Student: The target is a single-stranded DNA-binding protein from an unclassified Crossiella: MLGDTMITLIGELVADPELRKTSTGTPVCNFTVTSPRRRYDRDAGCWQAALPLILRCTIWRGQAENFVASLREGDRLIVHGRLRPRTFTTSDGASRTALELEIAECGPSLLHSTAVPAPSHVHDEQDIDVDDDTQGHR

The starting antibody Fv, numbered sequentially along each chain, is: VH: QVQLQQSGPELVRPGVSVKISCKGSGYTFTDYRMHWVKQSHAESLEWIGVILPYINFINYNQKFKDKATMTVDISSSTAYLELARLTSEDSAIYYCARREFGRHYLDYWGQGTLVTVSS VL: DIVMTQTPKFLLVSAGDKVTITCKASQSVSVYLTWYQQKPGQSPKLLIYYGSKRAAGVPDRFTGSGYGTDFTFTISTVQAEDLAVYFCQQSRGTPYTFGGGTKVEIK

The two are predicted to dock like this:
């Protein structure tokens, strides 16, 4: 879509992810990523807490299945996706807009932990390795 | 220098509620999640749940969903655990314990609060 | 829930002995296994996290190993101050779950 803003965020997964399906059977997972923020307070001479970043995310299809199989509450992760407005009406009739992230790519952060990739069991996994290695190192 | 100071022991009758506190000091409260753990006997530790300060997100162990209520007062750096409709099975030591953002272990525990339900 | 089976339940040892405690998870917890020490009348204290990493200030005689489902905790040369109950705990999935504890007593 023209005009889309792509962002990358590093944060923590706030709850265990749950896989759901739409009325048409499409896998989806909604999750929230948070990261603490700090500001240097020049008057106090120290770092102080600021409002945390909190972002609702949506991940679709085979990547949603892989996400739910891979990540748990408290995991540090990197998410990359399209920032999308969501407009809703409050109970008093006011129109409000929230920002959400439609995930394009994501993964566990390796800053404090290791990861071992495992093959996907979903049909979005492609047979990429059938291509011959044309570099001729064999 | 890090402290998690819990409120004192409670001796209560069946059917009432109790609210225990855990005040954090010596660290940045928002860098840590607060967990609660029940110790019924020397060998029996059970996770009650976790509360994330500032975002008011709570994840309960399903076993305690109808028993426990976790809250936090950020201005006082204090977490609370309320236990409802107490029975003798609720008699235990209750601990708060903190977990640093992005990590997967409880690095510091409060001293514990003994709750005794006399029958 | 992930069940943590900890053995043995009790050890009576002499100072200088080697202590070995095992913890088995009902499903893989990857590296997310923690060992705590609880001395009489005290709260649990972190000793080992991520299966094998010692917390700050923890003596070298305390070691942990394992991955996935099978974890081992060792005190290479037990000392009198090591009298405690030791617990494993998984943090890979909620609810977090604990082993049943191992009481270590020194003759």
């Amino acid at each position: 879509m023209l005009g889309d803003t792509m962002i990358t965020l590093i944060g923590e997964l706030v709850a265990d992810p749950e896989l759901r399906k739409t009325s048409t059977g499409t896998p989806v997972c909604n999750f929230t990523v948070t990261s603490p923020r700090r500001r240097y307070d020049r008057d106090a001479g120290c770092w102080q807490a600021a409002l945390p970043l909190i972002l609702r995310c949506t991940i679709w299809r085979g990547q949603a299945e892989n996400f739910v199989a891979s990540l748990r509450e408290g995991d540090r992760l990197i998410v990359h996706g399209r920032l999308r407005p969501r407009t809703f009406t409050t109970s008093d009739g006011a129109s409000r807009t929230a920002l959400e992230l439609e995930i394009a790519e994501c993964g566990p952060s390796l800053l404090h932990s290791t990861a071992v990739p495992a093959p996907s069991h979903v049909h979005d996994e492609q047979d990429i390795d059938v291509d011959d290695d044309t570099q001729g190192h064999r | 220098q890090v402290q998690l100071q819990q409120s004192g022991p409670e001796l209560v009758r069946p059917g009432v509620s109790v609210k225990i506190s855990c005040k954090g000091s010596g660290y940045t409260f928002t860098d840590y999640r607060m967990h609660w753990v029940k110790q019924s006997h020397a060998e029996s530790l059970e996770w009650i749940g976790v509360i994330l300060p500032y975002i008011n997100f709570i994840n309960y162990n399903q076993k305690f969903k109808d028993k426990a209520t976790m809250t936090v007062d950020i201005s006082s750096s204090t977490a609370y655990l309320e236990l409802a409709r107490l029975t003798s099975e609720d008699s235990a030591i209750y601990y708060c314990a903190r977990r640093e953002f992005g990590r997967h272990y409880l690095d510091y525990w409060g001293q514990g609060t003994l709750v005794t339900v006399s029958s | 829930d992930i069940v943590m089976t900890q053995t043995p339940k009790f050890l009576l040892v002499s100072a200088g002995d080697k202590v070995t405690i095992t913890c088995k998870a009902s499903q893989s917890v990857s590296v997310y296994l923690t060992w705590y020490q609880q001395k009489p009348g005290q709260s649990p204290k972190l000793l080992i996290y991520y299966g094998s990493k010692r917390a700050a200030g923890v003596p070298d005689r305390f070691t942990g190993s394992g991955y996935g489902t099978d974890f081992t905790f060792t005190i290479s040369t037990v000392q009198a101050e090591d009298l405690a109950v030791y617990f494993c705990q998984q943090s890979r999935g909620t609810p977090y779950t604990f082993g049943g504890g191992t009481k270590v007593e020194i003759k």

Tutor: All structures and outcomes here are a model's predictions, with no experimental measurement behind them.

Student: What comes of heavy-chain Thr30 to Ser? The threonine rests against target Ala49.

Tutor: Predicted affinity holds steady, and the parent, the best design so far, stays. Serine only grazes Ala49, so that contact probably matters little.

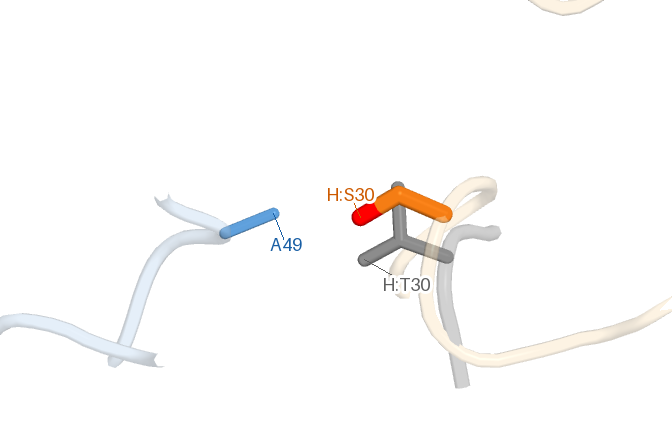
Heavy-chain Thr30 to Ser near target Ala49, with the old side chain gray, the new one orange and target residues blue. These views use one predicted model apiece and draw its polar contacts as dashes; only those that persist from model to model count as bonds in the text.

Student: And heavy-chain Arg33 to Leu? This CDR-H1 arginine lies against target Glu12 and forms a salt bridge with it.

Tutor: The candidate underperforms in silico and is dropped. The model cannot place it reliably, but leucine cannot pair with a carboxylate, which plausibly explains the loss.

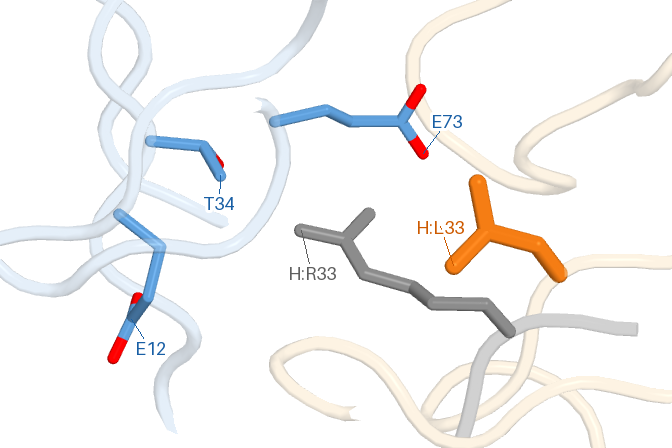
Heavy-chain Arg33 to Leu, with target Glu12, Thr34 and Glu73.

Student: What about heavy-chain Arg99 to Ser with Gly102 to Thr, in CDR-H3? Arg99 forms salt bridges with target Glu12 and Glu73, and Gly102's backbone hydrogen-bonds to Glu12.

Tutor: It is predicted to bind more weakly, so neither edit is kept. No dependable structure emerges. Lost charge pairing or crowding at the glycine could be responsible.

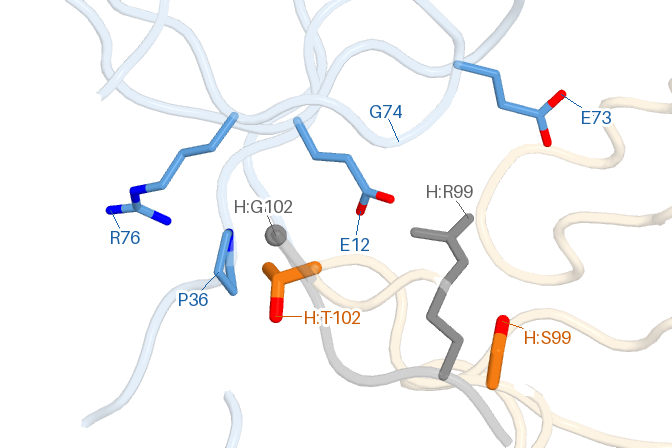
Heavy-chain Arg99 to Ser and Gly102 to Thr, with target Glu12, Pro36, Glu73, Gly74 and Arg76.

Student: Suppose heavy-chain Tyr54 to Gly comes with light-chain Arg92 to Asn. They contact target Pro52 and Arg72, respectively.

Tutor: By the model, binding is about as likely as before, and the parent stays. Both contacts fade, and heavy-chain Ile55 leaves target Val14, while light-chain Thr94 meets target Glu73. Neither old side chain seems essential here, though the effects could offset each other.

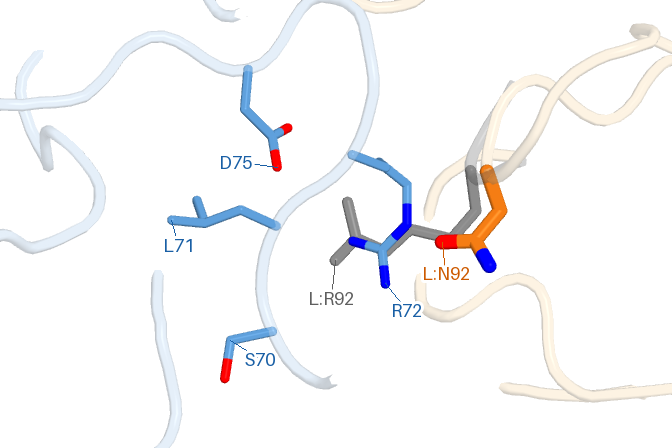
Light-chain Arg92 to Asn, with target Ser70, Leu71, Arg72 and Asp75.

Student: How does heavy-chain Phe101 to Trp fare? Its ring sits against target Gly11, Glu12, Pro36 and Arg76.

Tutor: Predicted affinity rises, and this becomes the parent. Tryptophan touches the same residues, and its broader ring probably covers them more fully. Heavy-chain Arg103 also gains a hydrogen bond to target His112.

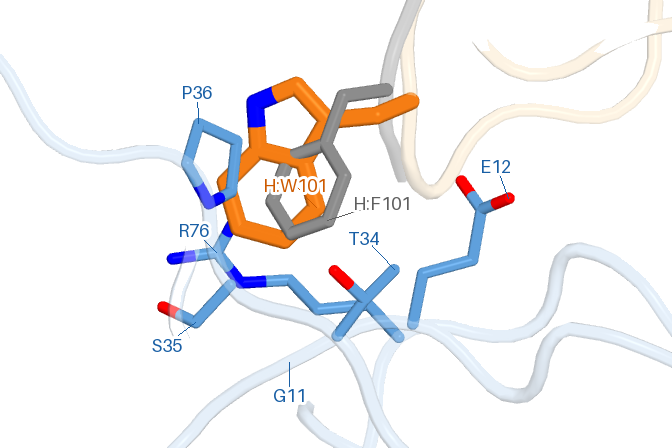
Heavy-chain Phe101 to Trp, with target Gly11, Glu12, Thr34, Ser35, Pro36 and Arg76.

Student: What of heavy-chain Arg99 to Thr with Arg103 to Gly? The first pairs with target Glu12 and Glu73, the second contacts target His112.

Tutor: Predicted affinity falls sharply, and both are discarded. The binding geometry is uncertain. Both candidates lacking Arg99 suffer, suggesting its charge matters, but neither isolates it.

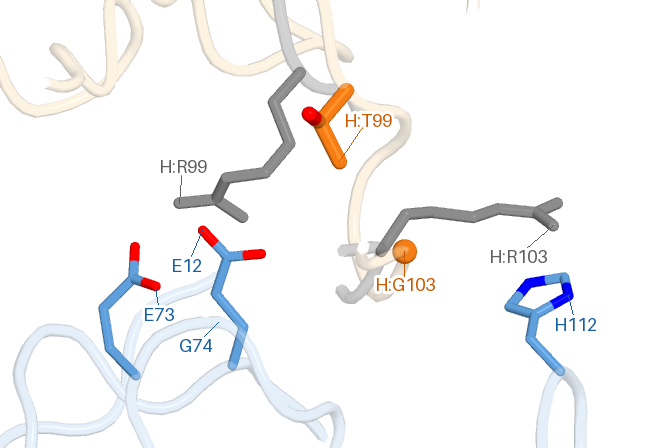
Heavy-chain Arg99 to Thr and Arg103 to Gly, with target Glu12, Glu73, Gly74 and His112.

Student: And heavy-chain Tyr54 to Lys? In this parent, the tyrosine lies along target Ala49, Ala50, Leu51 and Pro52, hydrogen-bonding to Ala49's backbone.

Tutor: This candidate is far less likely to bind, by the model, and is set aside without a reliable structure. Glycine is tolerated in the earlier pair, so ring loss may not be the whole explanation. A charge may suit this nonpolar stretch poorly.

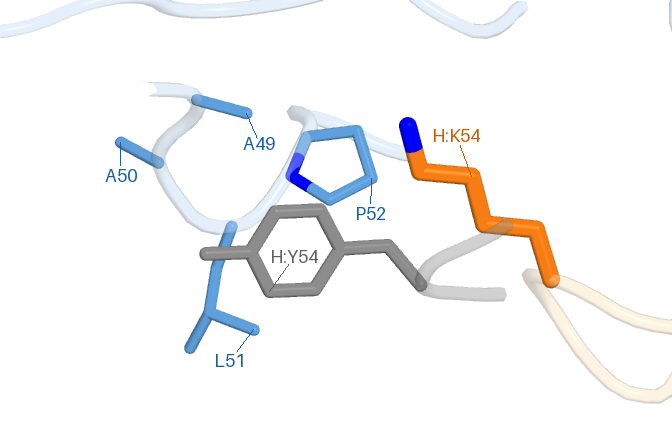
Heavy-chain Tyr54 to Lys, with target Ala49, Ala50, Leu51 and Pro52.

Student: What does light-chain Tyr32 to Leu do? The CDR-L1 tyrosine just brushes target Asp75.

Tutor: It performs on a par with the parent in silico and is not kept. Leucine makes no lasting contact, so the position appears peripheral.

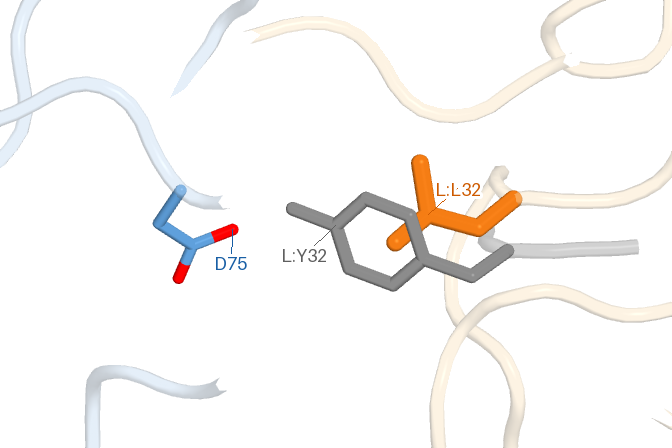
Light-chain Tyr32 to Leu, near target Asp75.

Student: How about heavy-chain Trp101 to Asn, where the ring covers target Gly11, Glu12, Pro36 and Arg76?

Tutor: Weaker binding is predicted, so tryptophan stays. The model settles on no clear arrangement, but a small polar side chain presumably leaves that surface poorly covered.

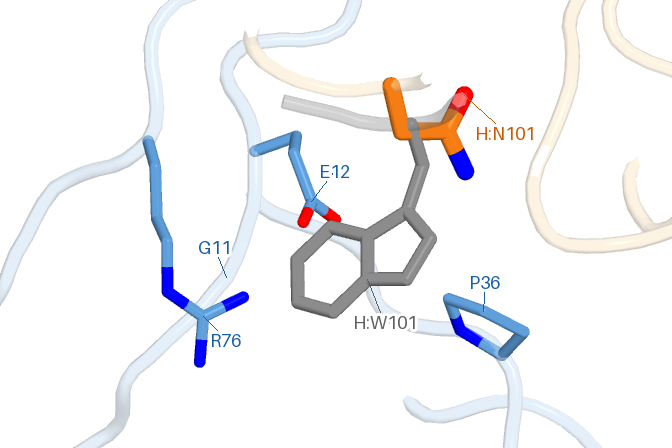
Heavy-chain Trp101 to Asn, with target Gly11, Glu12, Pro36 and Arg76.

Student: And heavy-chain Phe57 to Tyr, in CDR-H2? The phenylalanine leans on target Val14 and Ala15.

Tutor: It outperforms the parent in silico and replaces it. Tyrosine keeps those contacts and hydrogen-bonds to target Glu73, probably the source of the gain. Glu73 also picks up heavy-chain Asn59, while losing heavy-chain Arg99 and light-chain Tyr96.

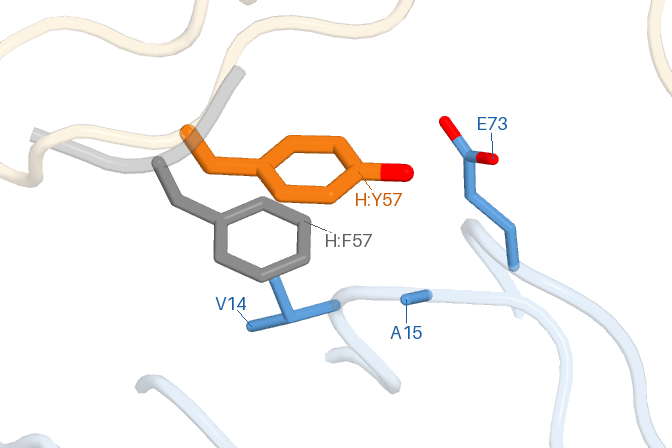
Heavy-chain Phe57 to Tyr, with target Val14, Ala15 and Glu73.

Student: What follows from heavy-chain His104 to Asp? Histidine touches target Gly74 and Asp75, hydrogen-bonding to Asp75's side chain and backbone.

Tutor: Predicted affinity drops steeply, so histidine stays. The new carboxylate sits near Asp75, where repulsion likely replaces the hydrogen bonds. Heavy-chain Arg99 and Gly102 also lose their bonds to target Glu12.

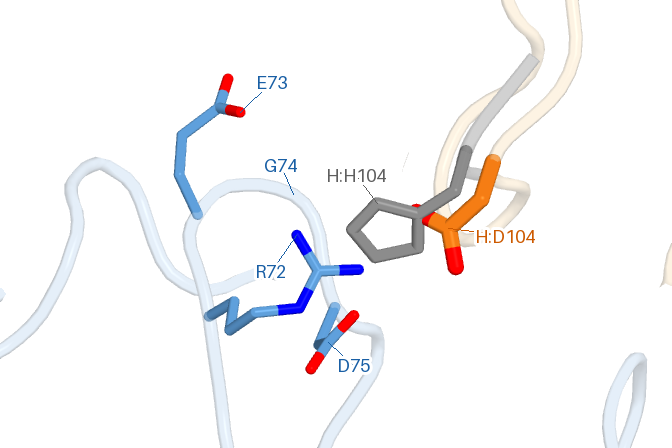
Heavy-chain His104 to Asp, with target Arg72, Glu73, Gly74 and Asp75.

Student: Consider heavy-chain Ile55 to Val with Trp101 to Met. Ile55 contacts target Val14 and Ile54, while Trp101 covers the patch around target Pro36.

Tutor: Little changes in predicted affinity, and the parent stays. Valine keeps both contacts. Methionine reaches target Glu12, Thr34 and Pro36, suggesting nonpolar bulk can serve without a ring, at least in this pairing.

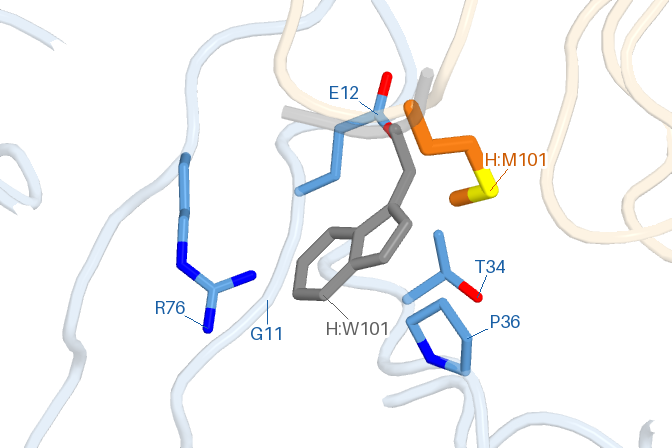
Heavy-chain Trp101 to Met, with target Gly11, Glu12, Thr34, Pro36 and Arg76.

Student: What about heavy-chain Leu52 to Lys with Arg103 to Glu? Leu52 has no consistent target contact, and Arg103 rests on and hydrogen-bonds to target His112.

Tutor: This candidate is predicted to bind much more tightly and becomes the parent. Lys52 forms salt bridges with target Glu12 and Glu73 and hydrogen-bonds to the backbone of target Leu13 and Val14. Glu103 keeps the His112 contacts, and heavy-chain Arg99 regains Glu73. A positive charge between two acids looks like the main gain, though the edits come together.

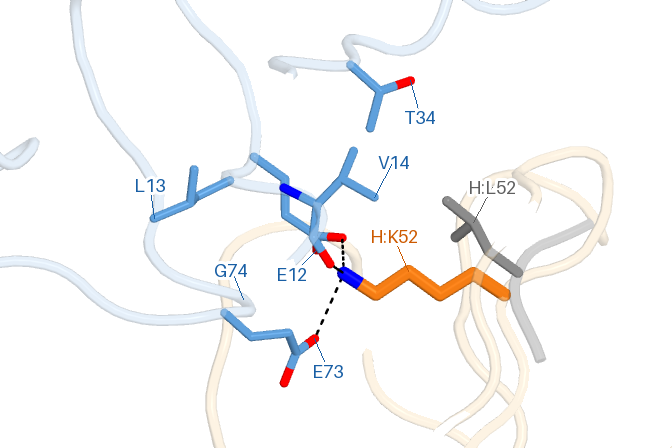
Heavy-chain Leu52 to Lys, with target Glu12, Leu13, Val14, Thr34, Glu73 and Gly74.

Student: And heavy-chain Glu103 to Thr, at that contact with target His112?

Tutor: The model rates binding about equally likely, so glutamate stays. Threonine loses His112 and only skims target Gly74. The His112 contact therefore seems dispensable, which points toward Lys52 for the preceding gain, although removing Arg103 may also help.

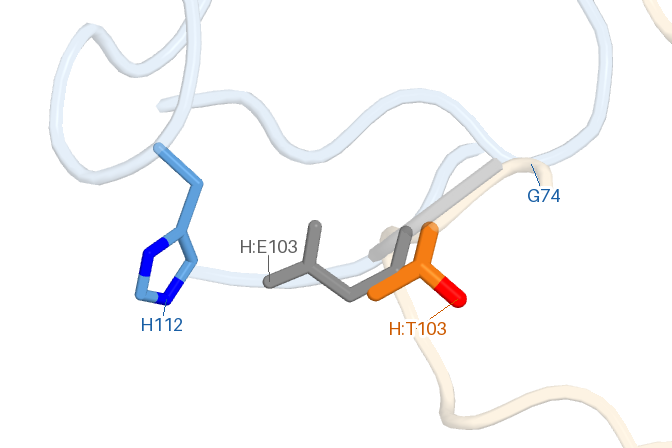
Heavy-chain Glu103 to Thr, with target Gly74 and His112.

Student: Which design is best overall?

Tutor: The one carrying heavy-chain Leu52 to Lys, Phe57 to Tyr, Phe101 to Trp and Arg103 to Glu. It far outperforms the start in silico, with a confidently modelled interface: VH: QVQLQQSGPELVRPGVSVKISCKGSGYTFTDYRMHWVKQSHAESLEWIGVIKPYINYINYNQKFKDKATMTVDISSSTAYLELARLTSEDSAIYYCARREWGEHYLDYWGQGTLVTVSS VL: DIVMTQTPKFLLVSAGDKVTITCKASQSVSVYLTWYQQKPGQSPKLLIYYGSKRAAGVPDRFTGSGYGTDFTFTISTVQAEDLAVYFCQQSRGTPYTFGGGTKVEIK

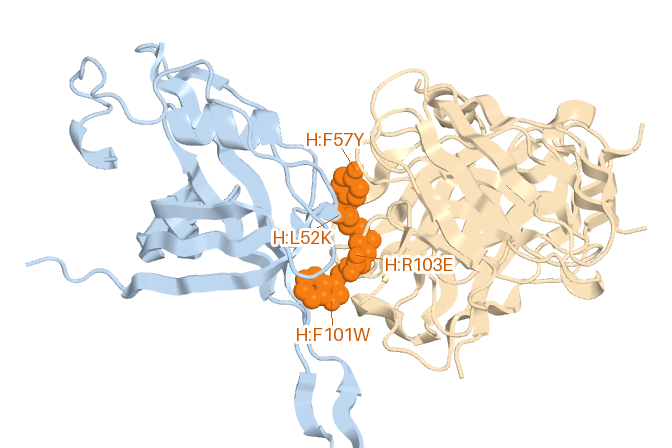
The final complex, with the target pale blue, the binder pale orange and the side chains that differ from the start as orange spheres.

Student: So what does this target want from a binder?

Tutor: The predictions favor positive charges around target Glu12 and Glu73, supplied by heavy-chain Arg33, Lys52 and Arg99. They also favor a large nonpolar side chain at heavy-chain 101 over target Pro36, tyrosine at heavy-chain 57 beside target Val14 and Glu73, and a hydrogen-bonding histidine at heavy-chain 104 facing target Asp75. Heavy-chain 30 and light-chain 32 look forgiving, and heavy-chain 103 accepts glutamate or threonine.

In the heavy chain, they argue against removing the charges at 33 and 99, lysine at 54, a small polar residue at 101, and an acid at 104.